# Fitting a minibinder to a plant BolA-like protein

An exposed helical leucine, with an arginine on either side, is the most distinctive residue of this site on a BolA-like protein from Euphyllophyta. Beyond it, the surface runs past a histidine and a methionine into a loop and a strand with accessible backbone groups.

Target sequence: MGVTKEDVEAAVAAALSPTHLVVTDTSGGCGASYEIEVVSGKFEGKRLLERHRMVNTALAPLMAEIHAVSIKALTPEQAQPQPSPPAVTADKA

Starting binder, 65 residues: SYAAEARRIAEDARNKLVEEDLREMLAFADAVERIEREGDARKLNVARFILMSDRQIRERLINAQ

A model of the two together, with the target as the first chain:
């Protein structure tokens, strides 16, 4: 028995203090593959590479035992339903 | 090899990356090359993990409009 979903959740939660976290075992319960949806204010102002590196760092103690992970790293703003476009001005074409 | 793929990922995305991020991806590729020469299985699995993460980044950057 390798890494568990709880292990992944705990590692991400401790490092990133997410406002929303969903970890799904995609390996049929073997603990080898996960999808991670993590929403954290710590991602604000961060480019995609840095967000992935932050998640990779959080999972460092577990990486040797995980075969695959899919990462969705969002700010709280990005996680809300798609907002309306910026207010349309009254300017007529 | 993992190192060749890591370098290719960085190069494929180079026009979508700021210079700092491109440099970091290329530095990762260099680190993977050293790990491959050492032959440490644990480090290779960690390198593979990070490589798959960077592959996702390339896909998202290329598929973004």
């Amino acid at each position: 028995m390798g890494v568990t979903k709880e292990d992944v959740e705990a590692a991400v939660a401790a490092a990133l203090s997410p406002t929303h976290l969903v970890v799904t075992d995609t390996s049929g319960g073997c603990g080898a593959s996960y999808e991670i949806e993590v929403v954290s204010g710590k991602f604000e102002g961060k480019r995609l590479l840095e967000r992935h590196r932050m998640v990779n760092t959080a999972l460092a103690p577990l990486m040797a035992e995980i075969h695959a992970v899919s990462i969705k790293a969002l700010t709280p703003e990005q996680a809300q339903p798609q907002p309306s476009p910026p207010a349309v001005t009254a300017d007529k074409a | 090899s993992y190192a060749a793929e890591a370098r290719r990922i960085a190069e494929d995305a180079r026009n979508k990356l700021v210079e700092e991020d491109l440099r970091e991806m290329l530095a990762f590729a260099d680190a993977v090359e050293r790990i491959e020469r050492e032959g440490d299985a644990r480090k290779l699995n960690v390198a593979r993990f990070i490589l798959m993460s960077d592959r996702q980044i390339r896909e998202r950057l290329i598929n973004a409009q």

The binder's second helix meets that leucine, target Leu49, and its neighbours Arg47 and Arg53, while its third helix reaches along target Met63 to Ile71. All structures and binding outcomes here are computational estimates, and none has been measured. Each variant is built on and compared with the reference, the best design so far.

## 1. Asp54→Tyr/Gln56→Thr

Predicted affinity decreases. Binder Tyr54 trades a salt bridge with target Arg53 for contact with Leu49. The shorter Thr56 still touches target His52 but loses glutamine's hydrogen bonds to the backbone of target Val69 and Ile71. Either replacement could be responsible, and neither is kept.

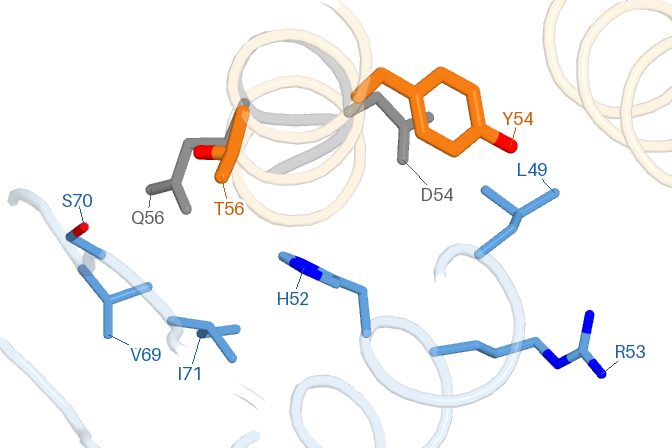
Asp54→Tyr/Gln56→Thr, with old side chains gray, new ones orange, and target residues, including Leu49, His52, Arg53 and Ile71, blue. Only one of the repeated predictions is pictured each time, with dashes for its possible hydrogen bonds; some don't hold up in repeat predictions, and the text doesn't count them.

## 2. Glu20→Ile

This variant is predicted to bind far more weakly. Binder Glu20 forms a salt bridge with target Arg47, which isoleucine cannot do. That loss is a plausible cause, although the variant cannot be placed reliably on the target.

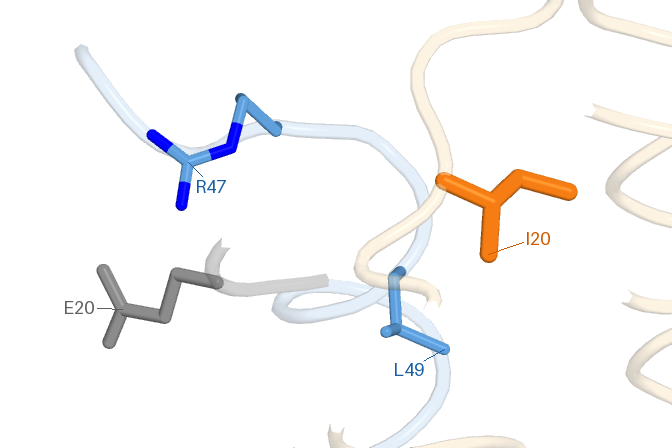
Glu20→Ile, overlaid on the reference pose beside target Arg47 and Leu49.

## 3. Phe49→Asn

Predicted affinity increases, and this becomes the reference. The binder's phenylalanine lies against target Asn56, Leu59, Met63, Ile66 and Val69. Asparagine stays against Met63 and hydrogen-bonds to the backbone of Met63 and Ile66. Nearby, binder Asn45 gains a bond to the target Ile66 backbone and binder Arg42 reaches target Ala64. Although the patch looks hydrophobic, pairing with its backbone seems worth more than covering it with a ring.

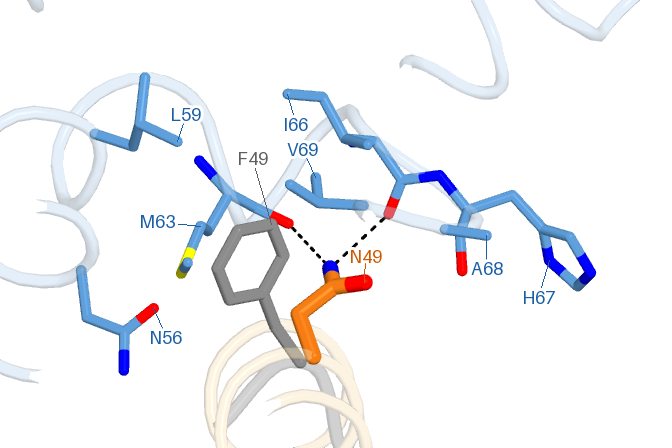
Phe49→Asn among target Asn56, Leu59, Met63, Ile66 and Val69.

## 4. Asp54→Glu

The replacement is predicted to diminish binding sharply. Glutamate keeps the charge but loses the salt bridge to target Arg53 and finds no lasting partner, while binder Glu24 slips off target Leu49. The extra methylene may unsettle this corner, though the contacts do not fully explain so large a drop.

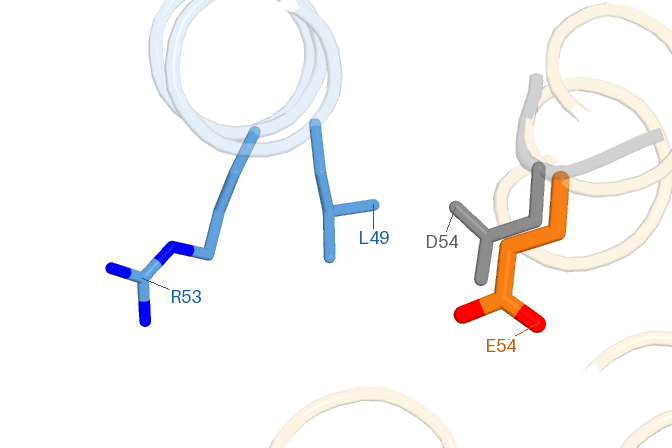
Asp54→Glu beside target Leu49 and Arg53.

## 5. Met25→Gln

Predicted affinity decreases steeply. Binder Met25 rests on target Leu49, whereas the glutamine variant has no dependable docking position. The two side chains are similar in length, suggesting that a polar amide is a poor cover for the leucine.

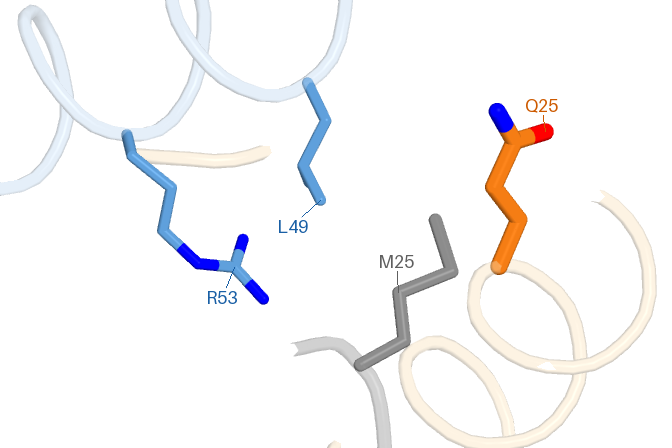
Met25→Gln, superimposed on the reference pose near target Leu49 and Arg53.

## 6. Arg48→Lys/Asp54→Tyr

The variant is predicted to bind more tightly, so both replacements join Asn49 in the reference. Binder Lys48 keeps the hydrogen bond to the target His67 backbone without arginine's packing, and Tyr54 again exchanges target Arg53 for Leu49. Binder Met52 and Ser53 settle against target Ala68 and His52, respectively, as binder Ile50 eases off target Asn56.

Extra cover for the leucine may help, but neither replacement is tested alone. Tyrosine's acceptance here does shift suspicion in the first variant toward Thr56.

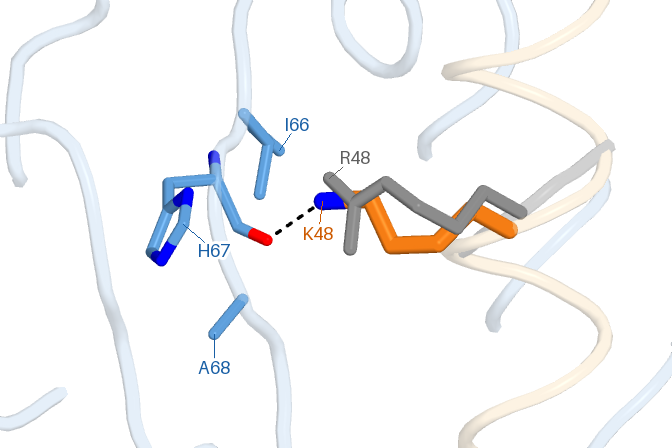
Arg48→Lys next to target Ile66, His67 and Ala68.

## 7. Asn49→Phe/Gln56→Thr

Together these are predicted to diminish binding greatly. Both new side chains touch the target, but the backbone hydrogen bonds disappear: those from binder position 49 to target Met63 and Ile66, and from position 56 to target Ile71. Binder Arg42 also leaves target Ala64 and Glu65. This fits a preference for backbone pairing, without showing each replacement's share.

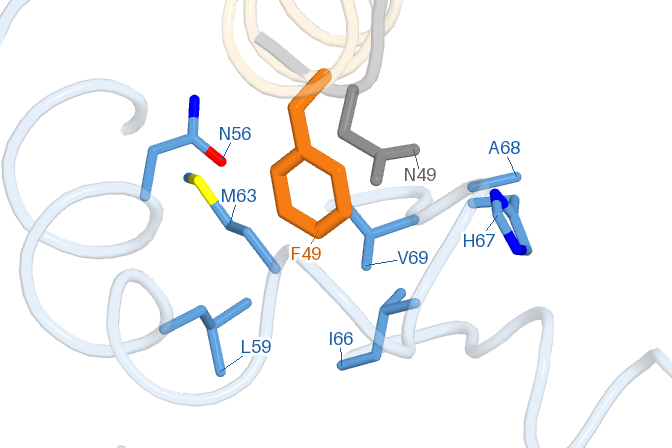
Asn49→Phe with target Met63, Ile66, His67 and Val69.

## 8. Arg8→Gln/Ile57→Val

Predicted affinity is essentially unchanged, and the reference stands. Binder position 8, in the first helix, has no persistent target contact with either residue. Val57 meets the same target residues as isoleucine, Leu48, Leu49 and His52, so the missing carbon appears dispensable.

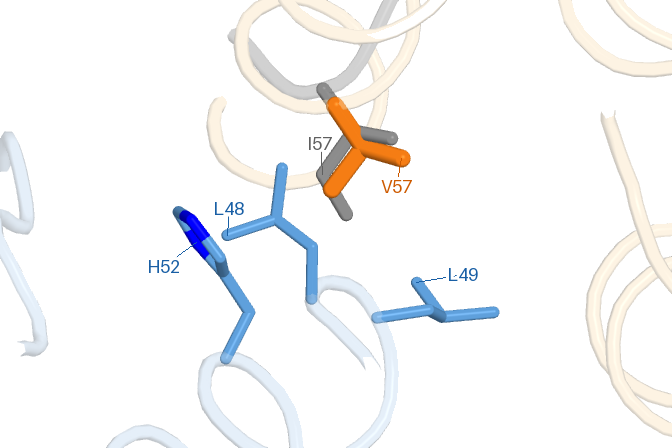
Ile57→Val facing target Leu48, Leu49 and His52.

## 9. Glu24→Thr

Weaker binding is predicted. Binder Glu24 both lies against target Leu49 and Arg53 and forms a salt bridge with the arginine. Threonine preserves only the packing, which points to the charge pair as the missing contribution.

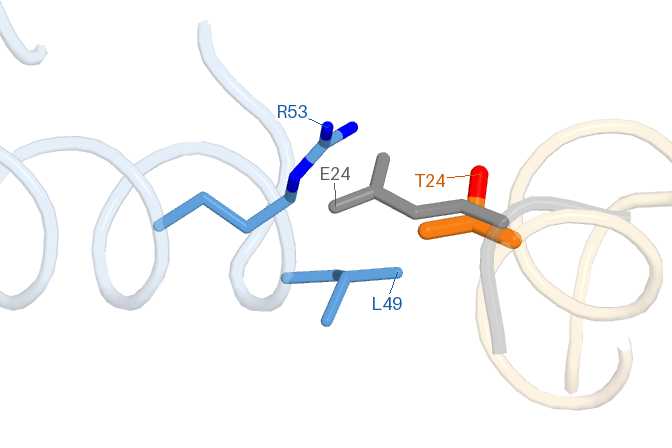
Glu24→Thr alongside target Leu49 and Arg53.

## 10. Met25→Phe/Ala64→Leu

With this pair, predicted affinity decreases. Binder Phe25 still covers target Leu49, and binder position 64 has no regular partner before or after, but binder Met52 loses target Ala68. A rigid ring may seat the binder less well than flexible methionine, although an effect of Leu64 cannot be excluded.

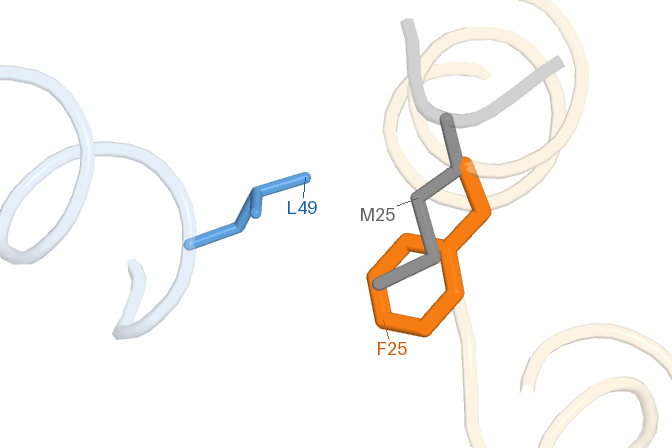
Met25→Phe against target Leu49.

## 11. Met25→Lys/Arg60→Lys

The design is predicted to bind much more weakly. In the reference, binder Met25 and Arg60 lean on target Leu49 and Leu48, respectively; the variant yields no trustworthy complex. A charge against Leu49 is a likely problem, given the glutamine result, but Lys60 may contribute.

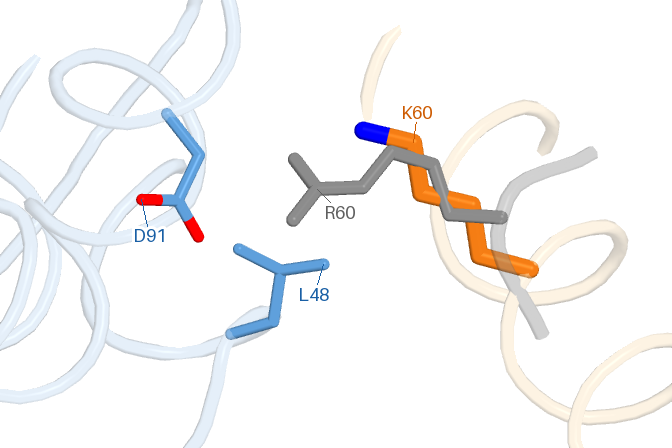
Arg60→Lys with target Leu48 and Asp91.

## 12. Asn15→Arg

Predicted binding holds about level, and the replacement is not kept. Neither side chain at this position in the binder's first helix engages the target consistently, so the added charge presumably has little to act on.

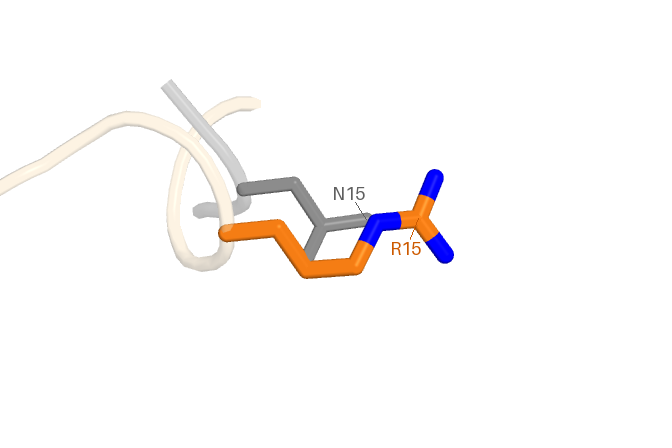
Asn15→Arg, with no target residue near enough to draw.

## 13. Ile50→Tyr

Tyrosine is predicted to diminish binding. Binder Ile50 only grazes target Asn56 and Met63, whereas the ring makes fuller contact with both. More contact is not necessarily better, and the contacts alone leave this decline unexplained.

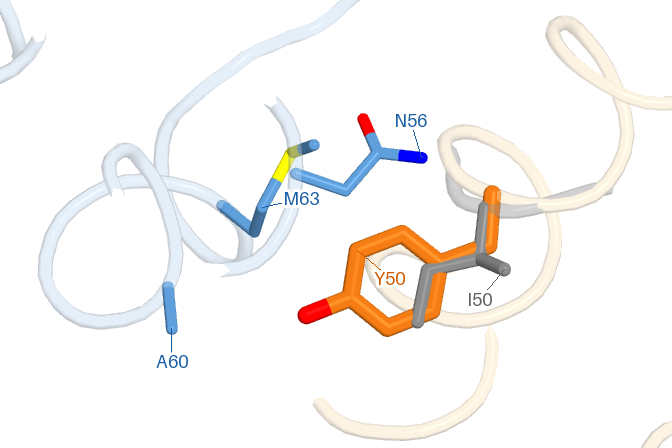
Ile50→Tyr near target Asn56, Ala60 and Met63.

## 14. Asn45→Leu/Ile50→Leu

Predicted affinity decreases markedly. Binder Asn45 hydrogen-bonds to the backbone of target Met63, Ala64 and Ile66, while Leu45 merely rests on Ala64. Binder Leu50 picks up target Asn56, but the links from binder Arg42 to target Glu65 and from binder Lys48 to target His67 vanish. Disruption of this polar network is the likeliest cause, though the two replacements are not separated.

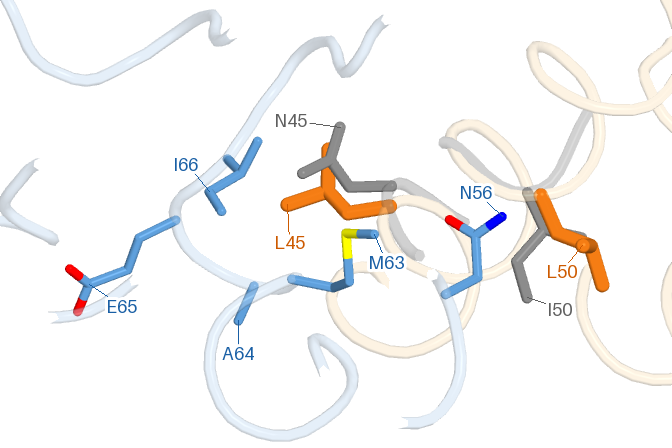
Asn45→Leu/Ile50→Leu along target Asn56 and Met63 to Ile66.

## 15. Arg42→Pro/Met52→Phe

This combination is predicted to bind more weakly. Binder Pro42 gives up the salt bridge with target Glu65 and scarcely reaches target Ala64, while Phe52 sits on target Ala68 as methionine does. Proline, which can also distort a helix, is the stronger suspect, but it is not tried alone.

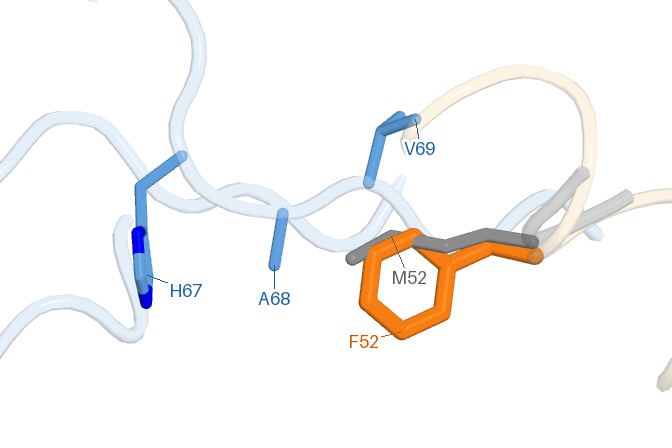
Met52→Phe over target His67, Ala68 and Val69.

## 16. Glu24→Asp

A large decrease in predicted affinity follows. Aspartate retains the salt bridge with target Arg53 but no longer packs against it or Leu49, and binder Met25 loses that leucine too. Charge alone seems insufficient without glutamate's reach.

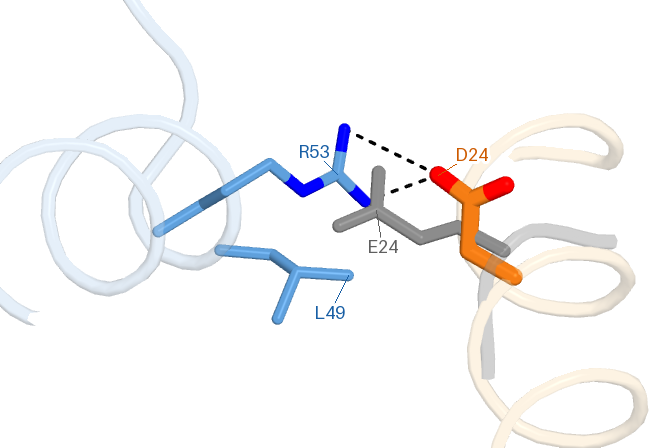
Glu24→Asp near target Leu49 and Arg53.

## 17. Glu24→Trp

Tryptophan is predicted to diminish binding. Its ring lies against target Arg53, but the salt bridge and the contact with target Leu49 are gone. Renewed contact between binder Ile50 and target Asn56 apparently does not compensate.

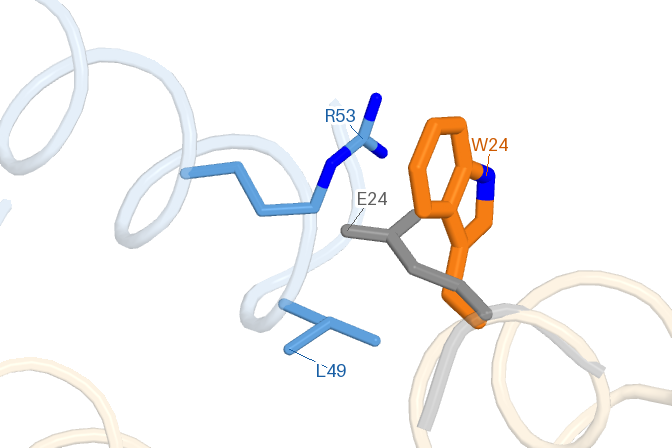
Glu24→Trp with target Leu49 and Arg53.

## What this target wants

The best design is variant 6, carrying Arg48→Lys/Phe49→Asn/Asp54→Tyr, and it is predicted to bind far more tightly than the start, with a confidently modelled interface.

Final sequence: SYAAEARRIAEDARNKLVEEDLREMLAFADAVERIEREGDARKLNVAKNILMSYRQIRERLINAQ

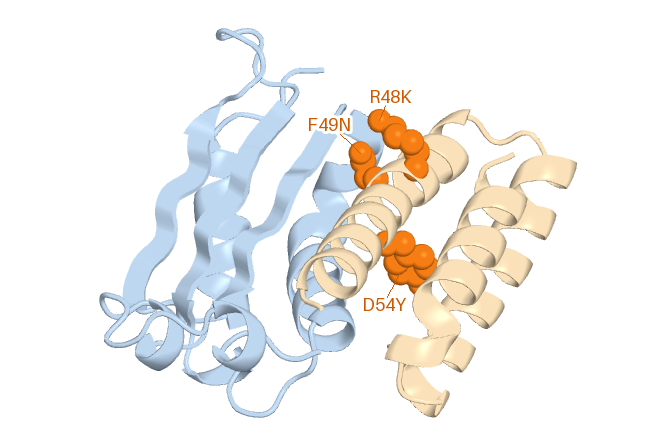
The final complex, with the target pale blue, the binder pale orange, and the changed side chains Lys48, Asn49 and Tyr54 as orange spheres.

The predictions favor nonpolar cover for target Leu49, bordered by acidic partners for the arginines. Binder Met25, Tyr54 and an isoleucine or valine at 57 supply the cover. Binder Glu20 and Asp21 pair with target Arg47, and position 24 does best with glutamate, which combines packing with a salt bridge to target Arg53.

From target Met63 to Ile71, they favor side chains that hydrogen-bond to backbone: binder Asn45, Lys48, Asn49 and Gln56, supported by Arg42 pairing with target Glu65. Of these, only Asn49 has its benefit shown in isolation.

They argue against a polar residue at binder position 25, removing the acid at 20, and aromatic rings at 49 or 50. Even swapping aspartate and glutamate deserves caution, since one methylene less at 24, or one more at 54, sharply lowers predicted affinity.